The target is the DNA mimic protein DMP19 C-terminal domain-containing protein from Bacteroidales.

Target sequence: MKEVKMDDKVLQMAAEKGYDEFVSTITQAILNAIGGELNGENMAQLNADQITLLAYHYLYEEVMEGGFVQLIHNGLGSFIFLNPTGKAFREWGLQELFKILGKTHRLYSKYHAEIERDCDDETFMAMYEQFAEFDEFDEQFVENEELFTRQIARYVDHHLDHFVVIAHE

Starting binder sequence: SIPKGVPPYLPFLYIYAMDRPDMTEKEIREMVEEIMEYALEEMRAEYRKDAETAIKIIREEKPARRATGESGPAAAAR

In silico complex, binder last:
């Protein structure tokens, strides 16, 4: 496991602001420790819990910005759907996220080659009409993201030593 | 690091399995079948082949080292 050091006071302040700030502060600490972005080379520095938290980070960023179509177009489909990513979320207690990922996995397997093709912006924007079956699951993710964040915050808080090493001054 | 034989899109599968020392090959295969349950026919053959390659590497990397005999310190003490 990569030693991800966190100042106790910084973490305490983030927790007082709410679940989303607590989760994002720890997520950013992990990202900073590996150089800002997860990739195939640096993933081996992390344990499975740290990678699961980063998987949620990328899910959140991509789905909230441009839906599952954007996530797949940006090359994250294989990371999310072809690894035990959904199973890891289910083990954390995120049953609804696991269900969303299972249903979108079916759509991913059907459409990924078309969505993953390099294209101009006009062609990309047309994909939202072409692959509108994803809209339902984008909406379900958005409707439940506060629940997911709370569930993730609970798991991270109860297993904090899986994610960071607390530094005291 | 990730062994070079692991398909480049499956490093999390490898790390997930290696982080769970008690996870058996049977359980890893069940996990792969669960993932394939959501895949359509077009992906299954290729994914199964790639996942099988990863499972074989995990099997070789996971075997618990057994103390196989008395050749260590006890033998030196005689």
């Amino acid at each position: 496991m990569k030693e991800v050091k966190m100042d106790d006071k910084v973490l305490q302040m983030a927790a007082e602001k709410g679940y989303d700030e607590f989760v994002s502060t720890i997520t950013q600490a992990i990202l900073n420790a590996i150089g800002g972005e997860l990739n195939g080379e640096n993933m081996a520095q992390l344990n499975a819990d740290q990678i699961t938290l980063l998987a949620y980070h990328y899910l959140y960023e991509e789905v909230m910005e441009g839906g599952f179509v954007q996530l797949i177009h940006n090359g994250l489909g294989s990371f999310i759907f072809l690894n035990p990513t959904g199973k890891a979320f289910r083990e954390w207690g995120l049953q609804e996220l696991f269900k969303i990922l299972g249903k979108t996995h079916r759509l991913y397997s059907k459409y990924h080659a078309e969505i993953e093709r390099d294209c101009d912006d006009e062609t990309f924007m047309a994909m939202y009409e072409q692959f509108a079956e994803f809209d339902e699951f984008d909406e379900q993710f958005v409707e439940n993201e506060e629940l997911f964040t709370r569930q993730i915050a609970r798991y991270v808080d109860h297993h904090l030593d899986h994610f960071v090493v607390i530094a005291h001054e | 690091s990730i062994p070079k034989g692991v398909p480049p899109y499956l490093p999390f599968l490898y790390i997930y399995a290696m982080d769970r020392p008690d996870m058996t090959e049977k359980e890893i295969r069940e996990m792969v079948e669960e993932i394939m349950e959501y895949a359509l026919e077009e992906m299954r053959a290729e994914y199964r082949k790639d996942a099988e390659t990863a499972i074989k590497i995990i099997r070789e990397e996971k075997p618990a080292r057994r103390a196989t005999g008395e050749s260590g310190p006890a033998a030196a003490a005689r």

All structures and binding effects described here are computed predictions, not laboratory measurements.

## Mutant L13R

L13R, in the binder's first helix, is predicted to impair binding severely. In the starting design, which serves as the parent sequence, Leu13 rests against target Pro84 and makes a backbone hydrogen bond to target Asn83. The mutant cannot be placed reliably on the target, so its contacts are unknown. A long, charged side chain may fit poorly beside the nonpolar proline ring.

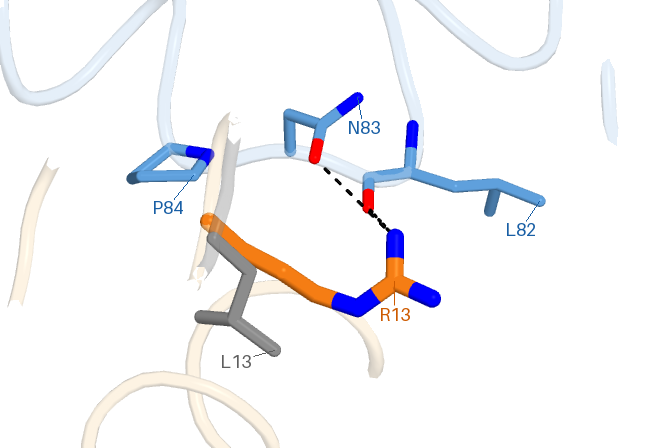
L13R, with the old side chain in gray, the new one in orange, and target Leu82, Asn83 and Pro84 in blue. In every panel, a dashed line is a polar contact in that particular model; a bond that most other predictions lack is treated as absent in the text.

## Mutant Y16V

Y16V, in the same helix, greatly underperforms the parent sequence in silico. Binder Tyr16 lies along target Pro84, Lys87 and Ala88 and hydrogen-bonds to Glu91. With valine, no dependable binding mode emerges, plausibly because this short side chain offers neither the ring's broad surface nor its hydroxyl.

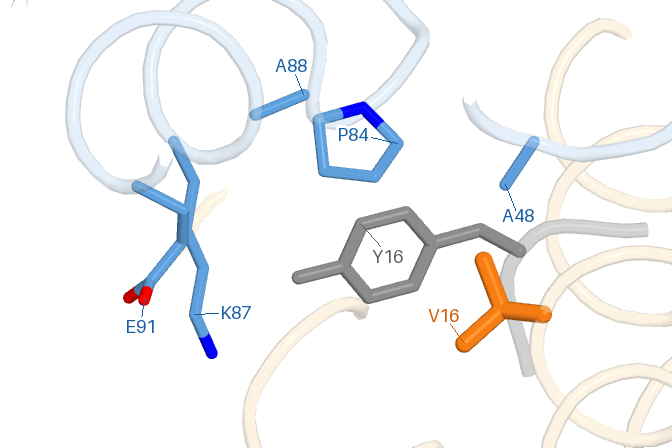
Y16V with target Ala48, Pro84, Lys87, Ala88 and Glu91.

## Mutant Y9S

The loop substitution Y9S is predicted to impair binding sharply. Serine preserves the backbone hydrogen bond to target Asn83 but gives up the tyrosine's contacts with target Ser78 and Leu82. Binder Leu10 also leaves Leu82, while binder Ile35 and Tyr38 gain contacts with target Pro84 and Arg106, respectively. These gains apparently cannot offset the reduced cover over the hydrophobic leucine.

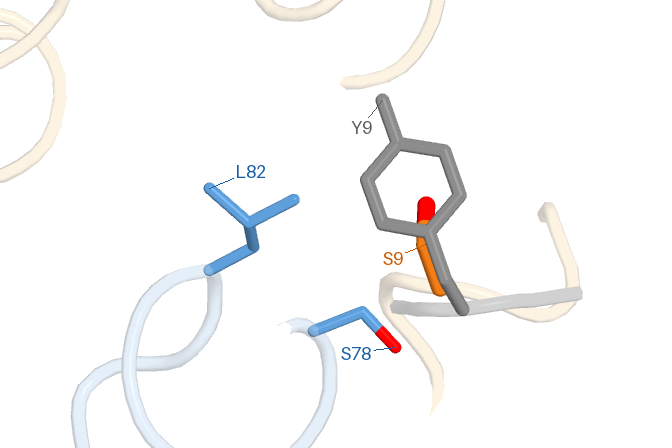
Y9S with target Ser78 and Leu82.

## Mutant Y16N

In silico, Y16N underperforms by a wide margin. The modelled complex is too uncertain to assign contacts. Although asparagine can form hydrogen bonds, it is probably too short to replace binder Tyr16 in reaching target Glu91 or covering Pro84, Lys87 and Ala88.

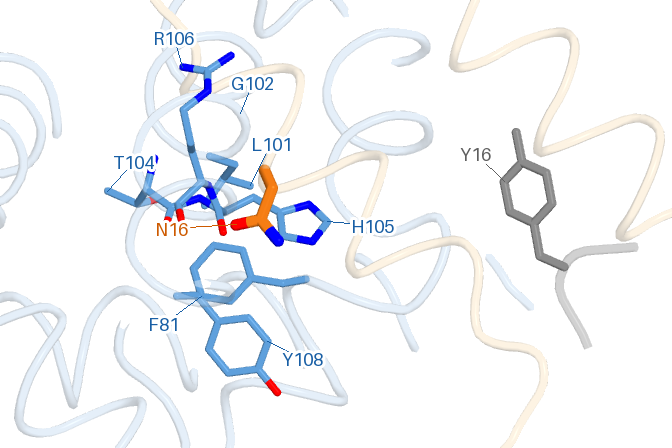
Y16N superimposed on the parent pose, with target residues including Phe81, Gly102, His105, Arg106 and Tyr108.

## Mutant F12S

F12S is predicted to impair binding greatly. From the binder's first helix, Phe12 contacts target Ala48, Ile51, Phe79, Asn83 and Thr85, with a backbone hydrogen bond to Asn83. The serine mutant has no well-defined placement. A small, polar residue likely leaves this substantially hydrophobic site unfilled.

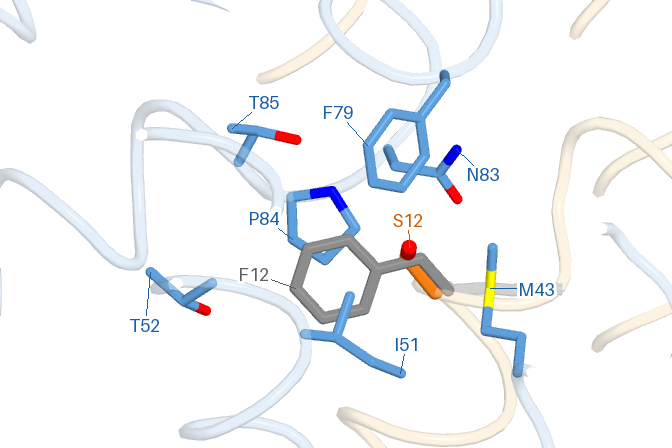
F12S with target Met43, Ile51, Thr52, Phe79, Asn83, Pro84 and Thr85.

## Mutant Y38N

Y38N, in the binder's second helix, greatly outperforms the parent sequence in silico. Asparagine keeps the tyrosine's contacts with target Gly102 and His105 and adds a hydrogen bond to the Gly102 backbone. Elsewhere, binder Phe12 gains contact with target Pro84. Glycine leaves the backbone of a helix accessible, which may suit a compact amide better than a bulky ring. The Y38N mutant becomes the parent sequence.

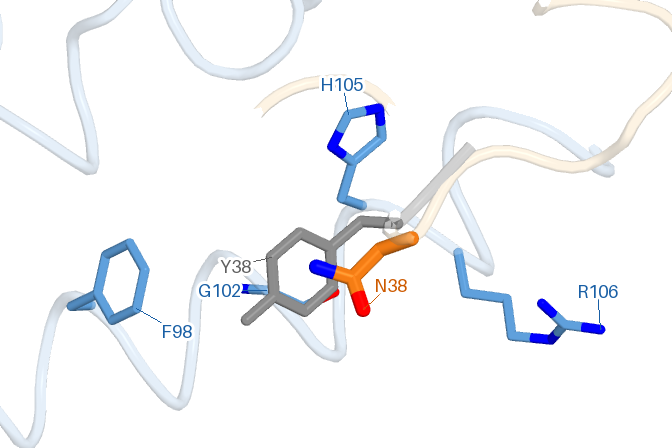
Y38N with target Phe98, Gly102, His105 and Arg106.

## Mutant A39T

Adding A39T in the adjoining loop is predicted to improve binding. Alanine only grazes target His105 and Ser109, whereas threonine hydrogen-bonds to His105. Binder Asn38 now contacts and hydrogen-bonds to target Arg106, and binder Met43 reaches target Leu82. The added polar group may help seat the loop against the target helix. A39T joins Y38N in the parent sequence.

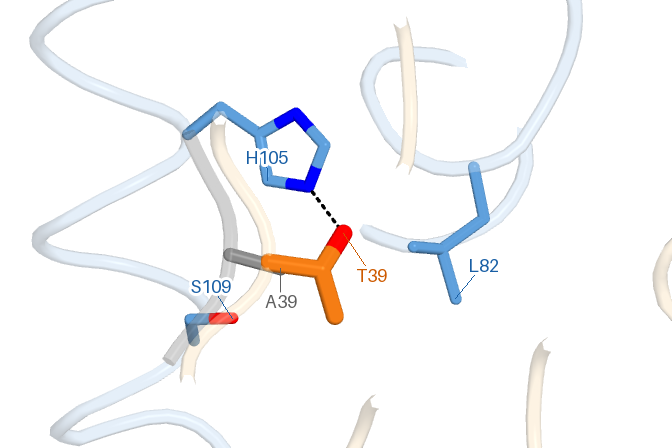
A39T with target Leu82, His105 and Ser109.

## Mutant L13Y

L13Y markedly underperforms the updated parent sequence in silico. Like leucine, tyrosine touches target Pro84 and makes the backbone hydrogen bond to Asn83, although binder Phe12 loses its own contact with Pro84. This small difference does not explain so large an effect. The aromatic ring may be too bulky for the position.

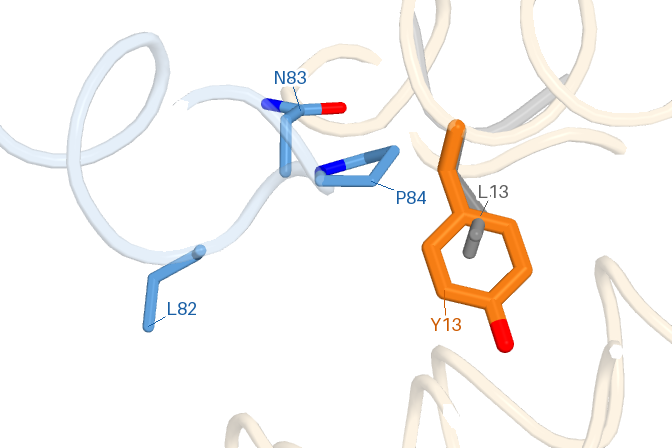
L13Y with target Leu82, Asn83 and Pro84.

## Mutant Y47F

Y47F, in the binder's third helix, leaves predicted binding essentially unchanged. Removing the hydroxyl eliminates a hydrogen bond to the backbone of target Leu82, but the ring still lies against that residue. Binder Asn38 also gains a backbone hydrogen bond to target Ser109. The hydroxyl appears dispensable, but with no advantage to the substitution, the parent sequence keeps Tyr47.

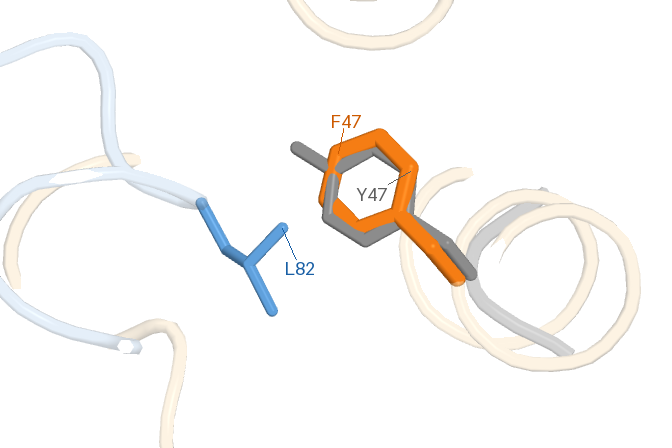
Y47F with target Leu82.

## Mutant F12A

F12A is predicted to impair binding. Alanine still touches target Phe79 and Asn83, but loses Ala48, Ile51, Pro84, Thr85 and the backbone hydrogen bond to Asn83. Binder Tyr16 picks up target Ala48 and Ile51 and a hydrogen bond to Thr52, at the expense of its Lys87 contact and its bond to Glu91. The tyrosine seems to move toward the vacated space, compensating only partly for the missing ring.

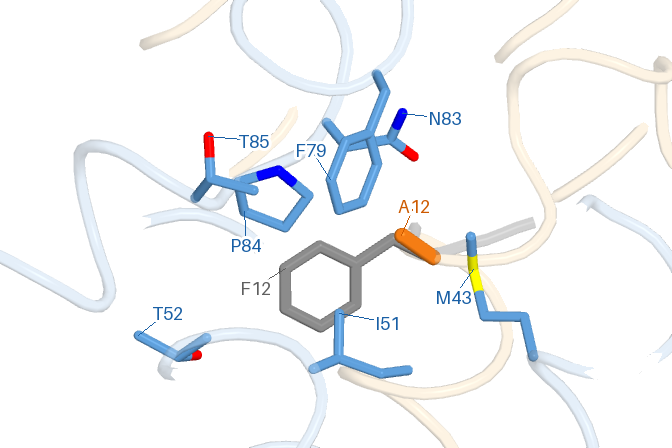
F12A with target Met43, Ile51, Thr52, Phe79, Asn83, Pro84 and Thr85.

## Mutant P11A

P11A performs on a par with the parent sequence in silico and is not carried forward. At the start of the binder's first helix, proline sits against target Met43, whereas alanine only brushes that residue and Asn83. Binder Leu10 loses contact with target Leu82, and binder Phe12 loses its Pro84 contact and backbone hydrogen bond to Asn83. These interactions appear nonessential while the Phe12 ring keeps its other contacts.

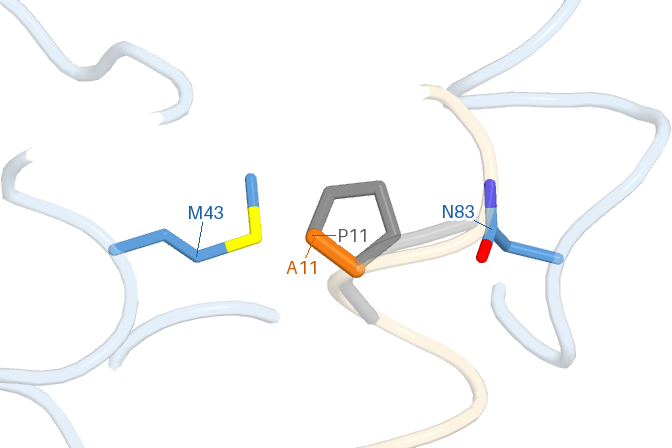
P11A with target Met43 and Asn83.

## Mutant L10K

L10K, in the loop before the binder's first helix, is predicted to impair binding strongly. Leucine contacts target Leu82, while lysine merely skims Asn83. Binder Tyr9 loses target Ser78 and its backbone hydrogen bond to Asn83, and binder Ile2 leaves target Ala44, although binder Ile15 gains target Asn47 and Ala48. A charge beside this hydrophobic patch may unsettle the whole N-terminal loop.

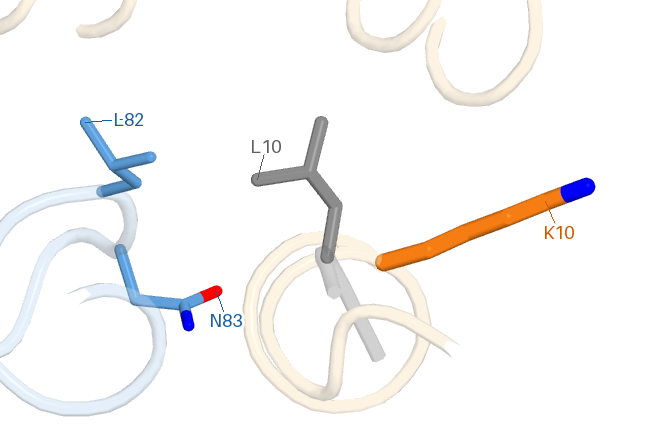
L10K with target Leu82 and Asn83.

## Mutant L13V

Predicted binding is about the same with L13V, so the parent sequence retains leucine. Valine maintains the contact with target Pro84 and the backbone hydrogen bond to Asn83, and also packs against Asn83. Target Arg106 trades its hydrogen bond with binder Asn38 for one with the backbone of binder Glu37. Taken with the arginine and tyrosine mutants, this suggests that position 13 suits an aliphatic side chain of modest size.

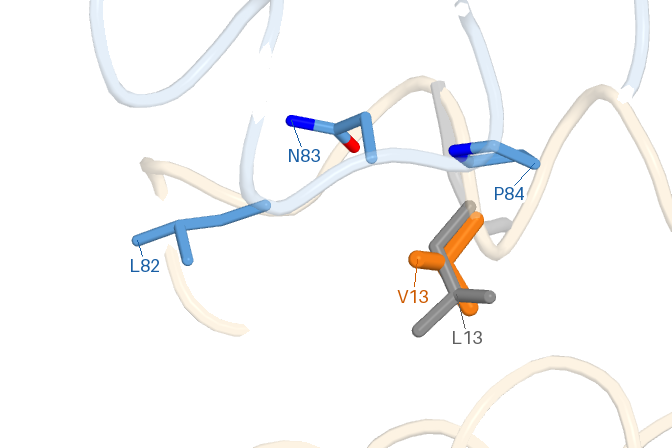
L13V with target Leu82, Asn83 and Pro84.

## Mutant L40P

L40P, in the loop between the binder's second and third helices, underperforms heavily in silico. Leucine contacts target Ser109 and Lys110 and makes a backbone hydrogen bond to Ser109, but proline keeps only the Ser109 contact. Binder Met43 also loses target Leu82 and Tyr108, and binder Phe12 loses target Pro84. Proline lacks an amide hydrogen and restricts backbone geometry, either of which could disrupt this loop's fit.

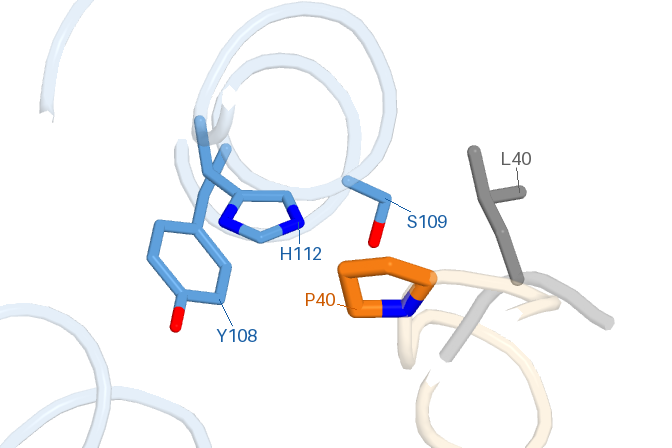
L40P, with the parent binder superimposed on the mutant pose, beside target Tyr108, Ser109 and His112.

## Mutant T39Q

T39Q roughly matches the parent sequence in silico and is not adopted. Like threonine, glutamine hydrogen-bonds to target His105, and it also lies against that residue and bonds to Ser109. Meanwhile, binder Phe12, Ile35 and Met43 lose contact with target Pro84, Asn83 and Leu82, respectively. The gains and losses may cancel, or the shared bond to His105 may be what matters.

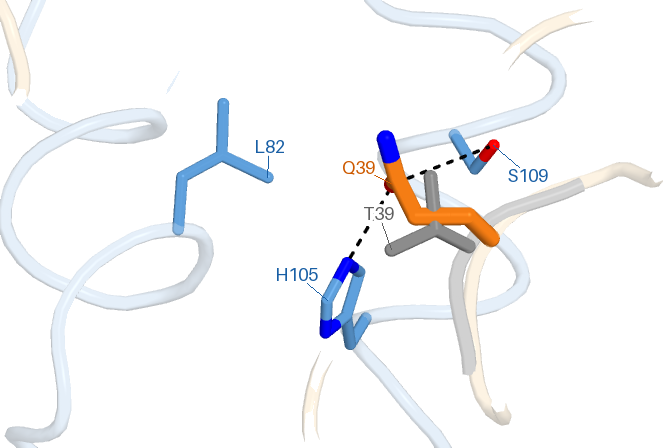
T39Q with target Leu82, His105 and Ser109.

## Final design and target preferences

The best design is Y38N/A39T, which greatly outperforms the starting sequence in silico and has a confidently modelled interface.

Final binder sequence: SIPKGVPPYLPFLYIYAMDRPDMTEKEIREMVEEIMENTLEEMRAEYRKDAETAIKIIREEKPARRATGESGPAAAAR

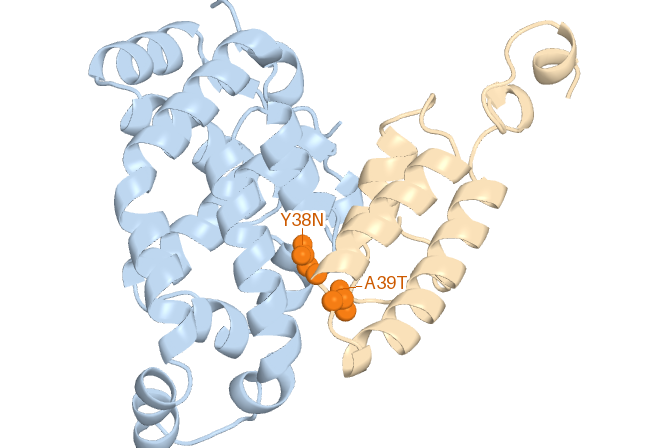
The final complex, with the target in pale blue, the binder in pale orange and the Y38N/A39T side chains as orange spheres.

The predictions favor a binder whose first helix presents phenylalanine at position 12 to the site around target Ile51 and Phe79, and tyrosine at 16 to span target Pro84, Lys87 and Ala88 and bond to Glu91. Binder position 13 suits leucine or valine, while Tyr9 and Leu10 provide aromatic and aliphatic cover for target Leu82. Salt bridges from binder Arg20 and Glu34 to target Glu91 and Arg90, respectively, are modelled but untested by substitution.

Along the target helix bearing Gly102, His105 and Arg106, the predictions favor polar partners: asparagine at binder position 38 and threonine or glutamine at 39, followed by Leu40 with its backbone bonded to target Ser109. The binder tolerates alanine at 11 and phenylalanine at 47. To preserve predicted binding, it should avoid small side chains at 9, 12 and 16, lysine at 10, arginine or tyrosine at 13, and proline at 40.